Fitting a nanobody to the helices of a tetratricopeptide repeat protein

How does a binder cover a helical surface where greasy side chains lie among lysines, arginine and glutamine? It must shield the hydrophobic parts from water while leaving the polar groups with partners. Here that surface belongs to a tetratricopeptide repeat protein from a Gammaproteobacteria bacterium, and the binder is a nanobody. All structures and binding outcomes below are computed estimates, and none has been measured.

Target sequence: MANINSLTRMLERGQDSALLRFGLACAYLKEKPQDYQASLIQHLEQCLHLDPNYTAAYTMLAKAQIDQEAVSDAKRTLTAGIARASAQKDLQAEKTMAVFLKRISH

Starting nanobody: QVQLVESGGGLVQAGGSLRLSCAASGSTFIPDLMGWYRQAPGKQRDFLAVIASDGAAAYADSVKGRFTISRDNAKNTAYLQMNSLKVEDTAVYYCAAWSDFSVTPDYWGQGTQVTVSS

Predicted structure:
């Protein structure tokens, strides 16, 4: 139902929000238009700017950065996400991201 | 889609060991992460351990040193080796699986009962 075009129209007419930015990121990942990776990263970065506790955005952004060979950026993204998950006492998210970080650090 | 089936639960005396298995069936892909949770009656479901396809693993502090998670990607199966079992380990144990860098599990098993007697 929601696609890149419909969500972009909502963004242009409404308030920018972390939920809308994450929705746009998901739509780009699903539809994969030509050269979508930059847009995917931009929306995820804005999602985290608007809500730094948006745990799912950290893992999606790190994945997108890894796919673009930006491994140093991905390590920084996961490190920030781990700190946020730890502060929220979200043990599952914290340990999940720690496994991802360990994986890309070897 | 993906079905997770736990096995290996049962009754065991305190101090004993038990090995749980979780097979992903009806799937043509290997989950990114597999993991284990447990739930005692009247309590919240607790995270125990998670393992990636390359073997990287992490544990809840409460079970670190006693429980070991492993996986066999060829069989699409995860294992939980539980040693030095205590009565407080009594719970229903659930397998979980994640797809595509998901931060939360996408799939859950139906659970297997583990009962530790003194």
């Amino acid at each position: 139902m929601a696609n890149i075009n419909s969500l972009t129209r909502m963004l242009e007419r409404g308030q920018d929000s972390a939920l809308l930015r994450f929705g746009l990121a998901c739509a780009y990942l699903k539809e994969k238009p030509q050269d979508y990776q930059a847009s995917l990263i931009q929306h995820l970065e804005q999602c985290l700017h608007l809500d730094p506790n948006y745990t799912a955005a950290y893992t999606m952004l790190a994945k997108a950065q890894i796919d673009q060979e930006a491994v140093s950026d991905a390590k920084r993204t996961l490190t920030a996400g781990i700190a946020r998950a730890s502060a929220q006492k979200d043990l599952q998210a914290e340990k999940t991201m720690a496994v991802f970080l360990k994986r890309i650090s070897h | 889609q993906v079905q997770l089936v736990e096995s290996g639960g049962g009754l065991v005396q305190a101090g004993g060991s038990l090995r749980l298995s979780c097979a992903a069936s009806g799937s043509t892909f290997i989950p990114d992460l597999m993991g284990w949770y447990r739930q005692a009656p009247g309590k919240q479901r607790d995270f125990l351990a998670v393992i990636a396809s390359d073997g990287a693993a992490a544990y809840a502090d409460s079970v670190k040193g006693r429980f070991t998670i492993s996986r066999d990607n060829a069989k699409n199966t995860a294992y939980l080796q539980m040693n030095s079992l205590k009565v407080e380990d009594t719970a229903v144990y659930y397998c979980a699986a994640w797809s595509d860098f998901s931060v939360t599990p996408d799939y859950w098993g139906q659970g297997t009962q583990v009962t530790v007697s003194s």

Residues are numbered sequentially along each chain, not by an antibody scheme. Each design is made from the best one so far, called the parent.

Binder A56, in CDR2, only grazes target V99. Will the target be bound less tightly after A56S? No, it is predicted to be bound far more tightly, and this design becomes the parent. The serine rests against target K102, and its hydroxyl may suit that polar neighbourhood better than a bare methyl group.

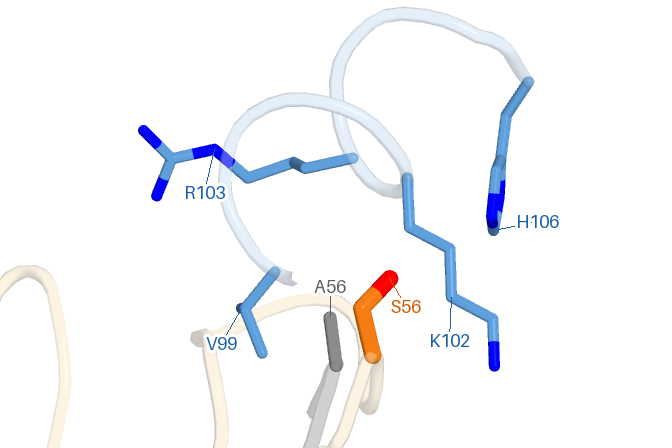
A56S near target V99, K102, R103 and H106, with the old side chain gray, the new one orange and target residues blue. Throughout, dashed lines are the polar contacts of just the one model drawn; the description keeps to bonds found in a majority of the models.

Binder F101, in CDR3, lies against target K63, I66, F100 and R103 and makes a backbone hydrogen bond to T59. Does F101D make the binder stickier? No, it is predicted to be far less sticky, with no reliable bound arrangement. Aspartate probably leaves a hydrophobic patch uncovered while bringing a charge that is costly to bury.

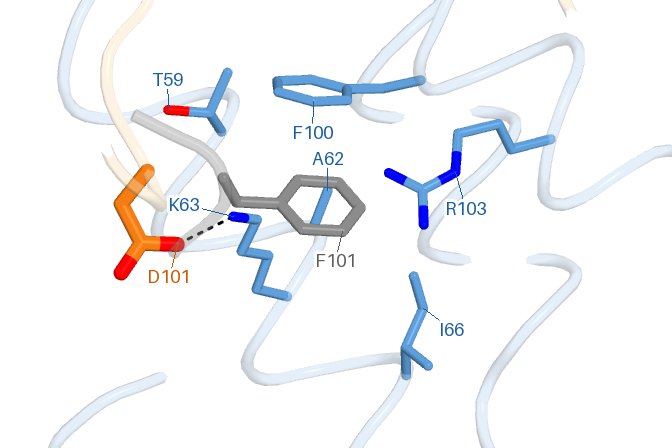
F101D among target T59, A62, K63, I66, F100 and R103.

Binder P105, in CDR3, just brushes target Q92. Would the P105L design bind better or worse than the parent? Far worse, by prediction, and its position on the target is uncertain. So slight a contact hardly explains this, but proline restricts the backbone and may hold the loop in shape.

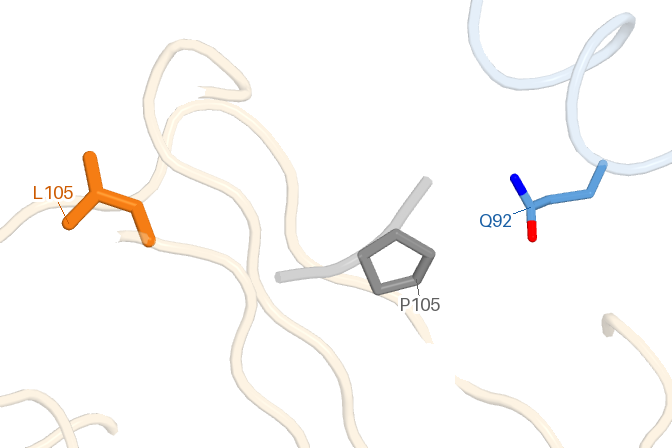
P105L overlaid on the parent's pose beside target Q92.

In the binder, V50 of CDR2 sits against target V99, and W98 of CDR3 skims target T96. Is V50S+W98I likely to hurt the interaction? Yes, the predicted harm is large, and no convincing complex emerges. Both mutations shrink hydrophobic side chains and could leave gaps, though their effects cannot be separated.

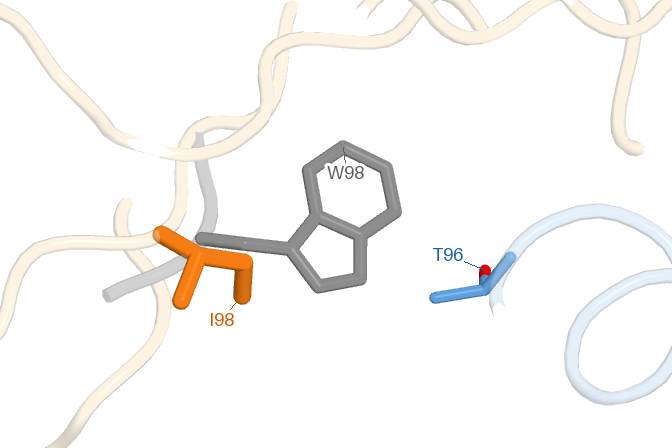
W98I overlaid on the parent's pose beside target T96.

Binder D54, in CDR2, leans on target R103. What verdict describes the predicted binding consequence of D54G? Decline. The drop is steep, and the binder cannot be placed with confidence. Glycine removes a negative charge beside the arginine and may also loosen the loop.

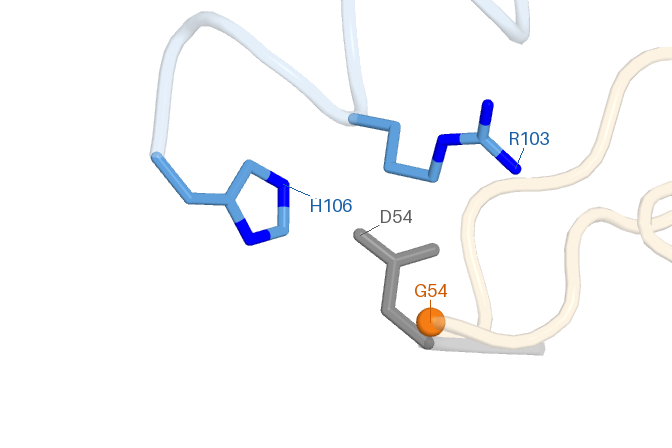
D54G on the parent's pose, near target R103 and H106.

D54Y replaces the same aspartate, next to target R103, with an aromatic residue. Will the target be held less tightly? Yes, far less tightly in the prediction, which offers no dependable geometry. Since a tiny and a bulky replacement both fare badly, aspartate's charge or compact polar shape probably matters.

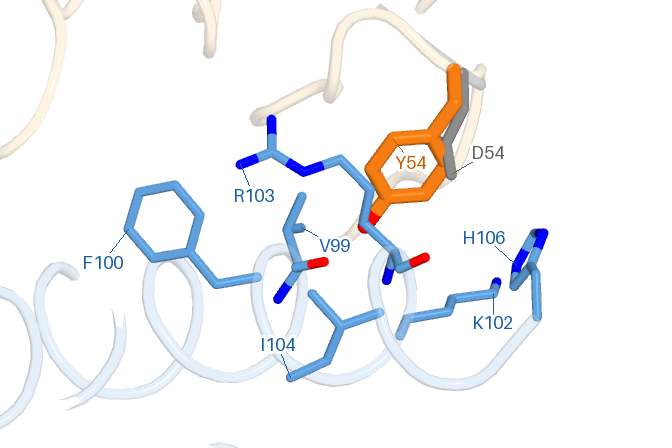
D54Y on the parent's pose, with target V99, F100, K102, R103, I104 and H106.

Binder A58, in CDR2, nestles against target K95. Does A58L make the binder stickier? No, it is expected to be much less sticky, and how it would sit is unresolved. There may be room beside the target helix for a methyl group but not for leucine.

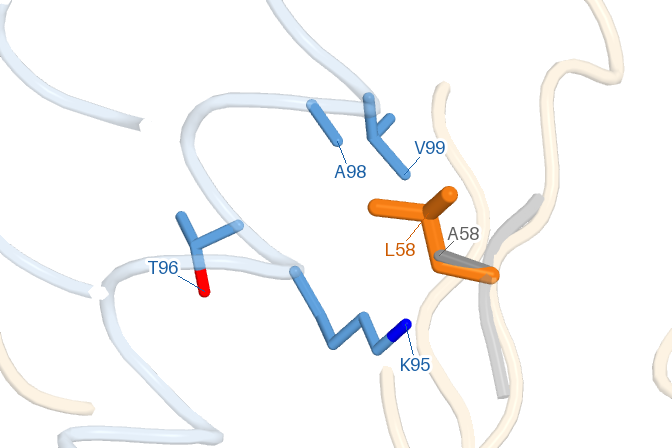
A58L on the parent's pose, facing target K95, T96, A98 and V99.

Binder D32, in CDR1, forms a salt bridge with target R103. Would D32Q bind better or worse than the parent, which carries only A56S? Better, the prediction says, and the mutation is kept. Glutamine hydrogen-bonds to R103 instead. CDR3 contacts shift too: binder F101 gains target T59 and L78 and leaves R103, while binder V103 trades target A56 and T59 for T55. The longer, neutral side chain may meet the arginine more comfortably, or the benefit may come from this repacking.

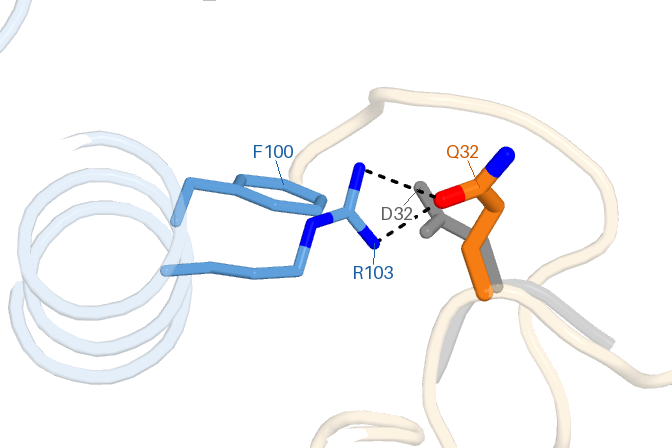
D32Q beside target F100 and R103.

Binder L33, in CDR1, rests on target F100, while binder D54 touches target R103 and now hydrogen-bonds to H106. Is L33I+D54Y likely to hurt the interaction? Yes, modelled binding suffers badly, leaving no trustworthy complex. D54Y was already damaging alone and could account for the loss, so this says little about L33I.

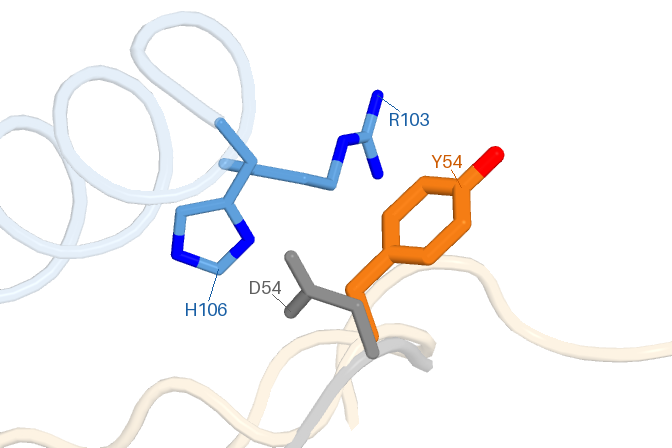
D54Y, from L33I+D54Y, on the parent's pose near target R103 and H106.

Binder S102, in CDR3, makes only glancing contact with target T59, T96 and F100. What is the predicted effect of S102F on binding? None. The two come out about level, so the parent stays. Phenylalanine merely grazes the same residues, suggesting that its ring finds nothing to fill. Elsewhere, changes may cancel: binder A52 gains target R103 and binder V103 regains target A56 and T59, but binder Y37 loses a hydrogen bond to target Q92 and binder F101 leaves its packing against target T59 and L78.

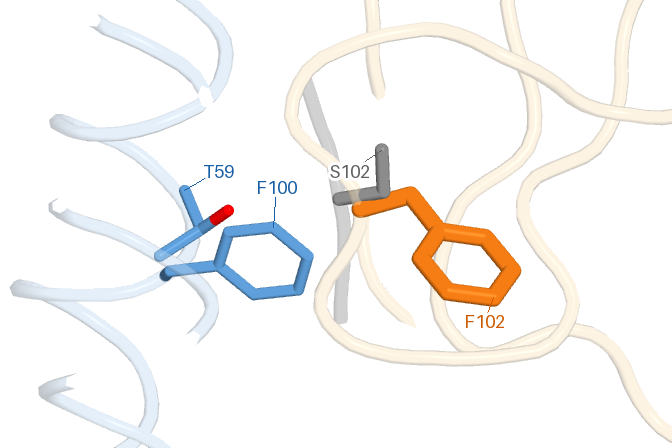
S102F beside target T59 and F100.

Binder S56 lies against target K102. Will the target be bound less tightly after S56G? Yes, the computed grip is far weaker, with no clear placement. Glycine has no side chain to offer the lysine, and its flexibility may unsettle CDR2.

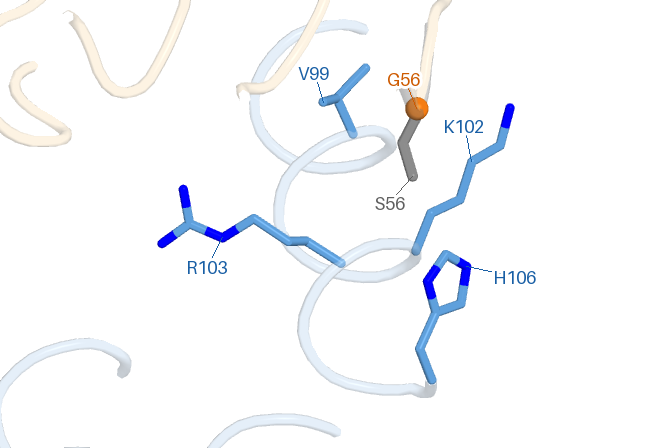
S56G on the parent's pose, near target V99, K102, R103 and H106.

Binder V103, in CDR3, tucks against target T55, A93, T96 and M97, with a backbone hydrogen bond to Q92. Does V103Q make the binder stickier? No, it is modelled as far less sticky. Glutamine keeps that bond and touches target T55, A56 and A93, but loses T96 and M97. Binder F101 also loses target L78, although binder V50 and A52 gain target T96 and R103, respectively. A long polar side chain seems ill suited to this largely nonpolar recess.

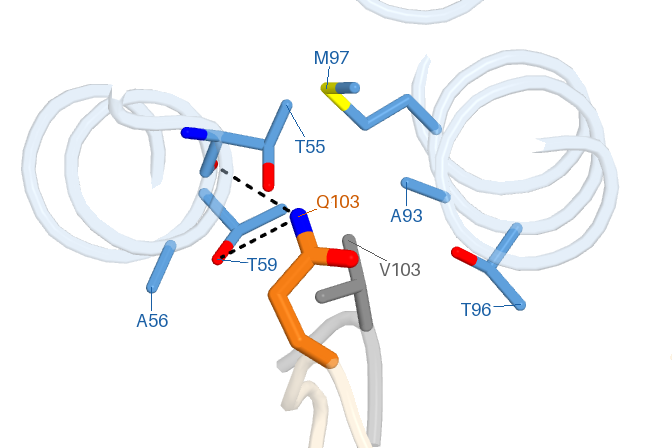
V103Q among target T55, A56, T59, A93, T96 and M97.

Binder F101 now contacts target T59, A62, K63, I66, L78 and F100. Would F101W bind better or worse than the parent? It is predicted to bind better and becomes the new parent. Tryptophan keeps the backbone hydrogen bond to T59, gives up packing against T59 and L78, and reaches target I104. Binder V103 meanwhile exchanges target T55, T96 and M97 for A56. The broader ring probably spans the hydrophobic surface between the helices more effectively.

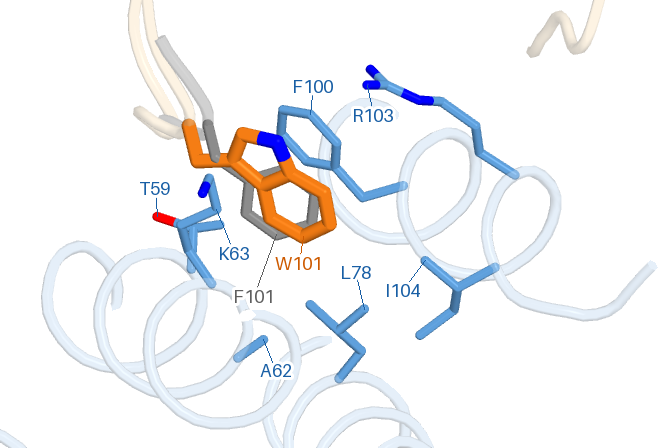
F101W among target T59, A62, K63, L78, F100, R103 and I104.

Binder I51, in CDR2, scarcely reaches target V99, and binder S102 still skims target T59, T96 and F100. Is I51T+S102T likely to hurt the interaction? No, it is predicted to help, and both mutations are carried forward. The threonines make the same faint contacts, while binder V103 moves from target A56 to T55. These contacts do not explain the gain. A change in loop shape is possible, but neither mutation can be credited alone.

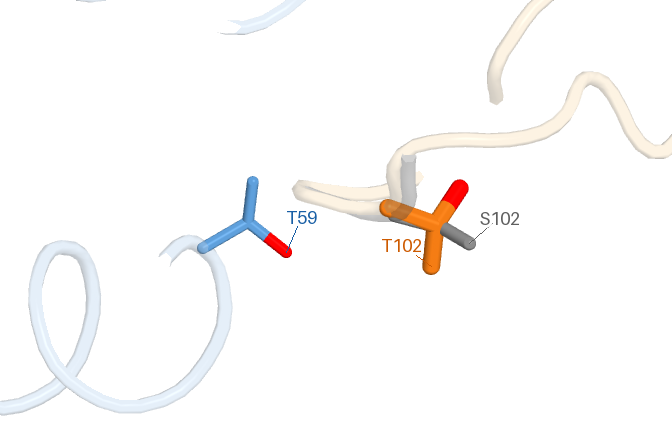
S102T beside target T59.

Binder T104 and P105, in CDR3, both lightly touch target Q92. Which word sums up the expected effect of T104S+P105T on binding? Decline. It is a large one, with no credible bound structure. Losing proline's rigidity would fit the P105L result, though T104S may contribute.

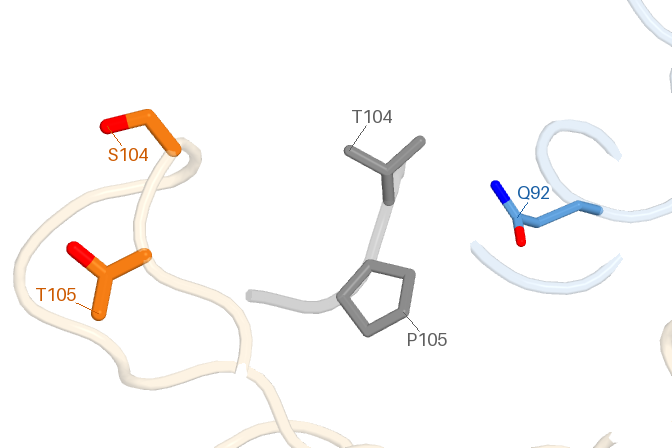
T104S+P105T on the parent's pose beside target Q92.

P105D changes only the proline at the edge of target Q92. Will the target be bound less tightly? Yes, much less tightly by prediction, and the binding geometry is again uncertain. With hydrophobic and charged replacements each faring badly, the proline ring's hold on the backbone is the likely explanation.

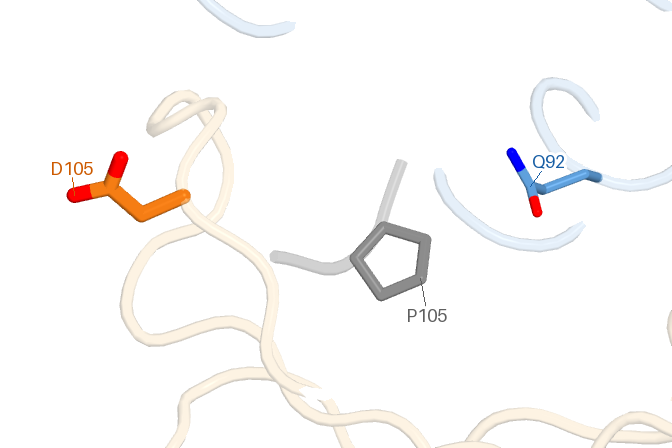
P105D on the parent's pose beside target Q92.

The best design overall is D32Q+I51T+A56S+F101W+S102T. It is predicted to bind far better than the starting nanobody, and its interface is modelled with confidence.

Final nanobody: QVQLVESGGGLVQAGGSLRLSCAASGSTFIPQLMGWYRQAPGKQRDFLAVTASDGSAAYADSVKGRFTISRDNAKNTAYLQMNSLKVEDTAVYYCAAWSDWTVTPDYWGQGTQVTVSS

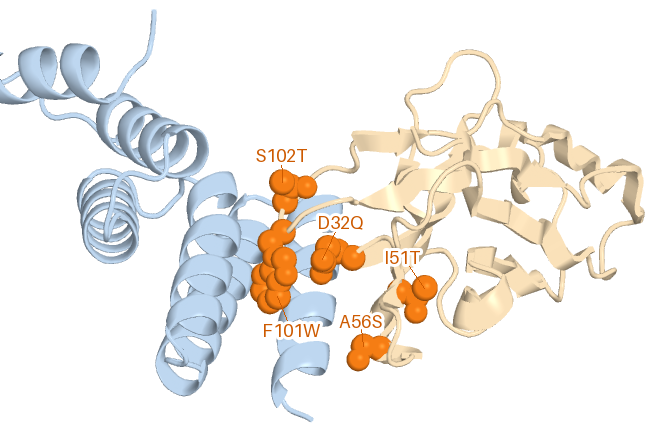
The whole final complex, with the target pale blue, the binder pale orange and side chains that differ from the start as orange spheres.

What, then, does this target want? In CDR3, the predictions favor a large aromatic at binder position 101, with tryptophan covering target A62, K63, F100 and I104, and a compact hydrophobic residue at 103, against target T55 and A93. Backbone hydrogen bonds tie these positions to target T59 and Q92. Around target K102, R103 and H106, they favor polar binder residues: glutamine at 32, aspartate at 54 and serine at 56. Binder L33, V50 and W98 add packing, as do framework Y37 and F47 around target Q92, though none was varied alone. The threonines at binder 51 and 102 are supported only as a pair.

The predictions argue against charge at binder position 101, a long polar side chain at 103, bulk at 58, glycine at 54 or 56, and tyrosine at 54. They also favor keeping binder P105, which appears to matter despite making almost no contact with the target.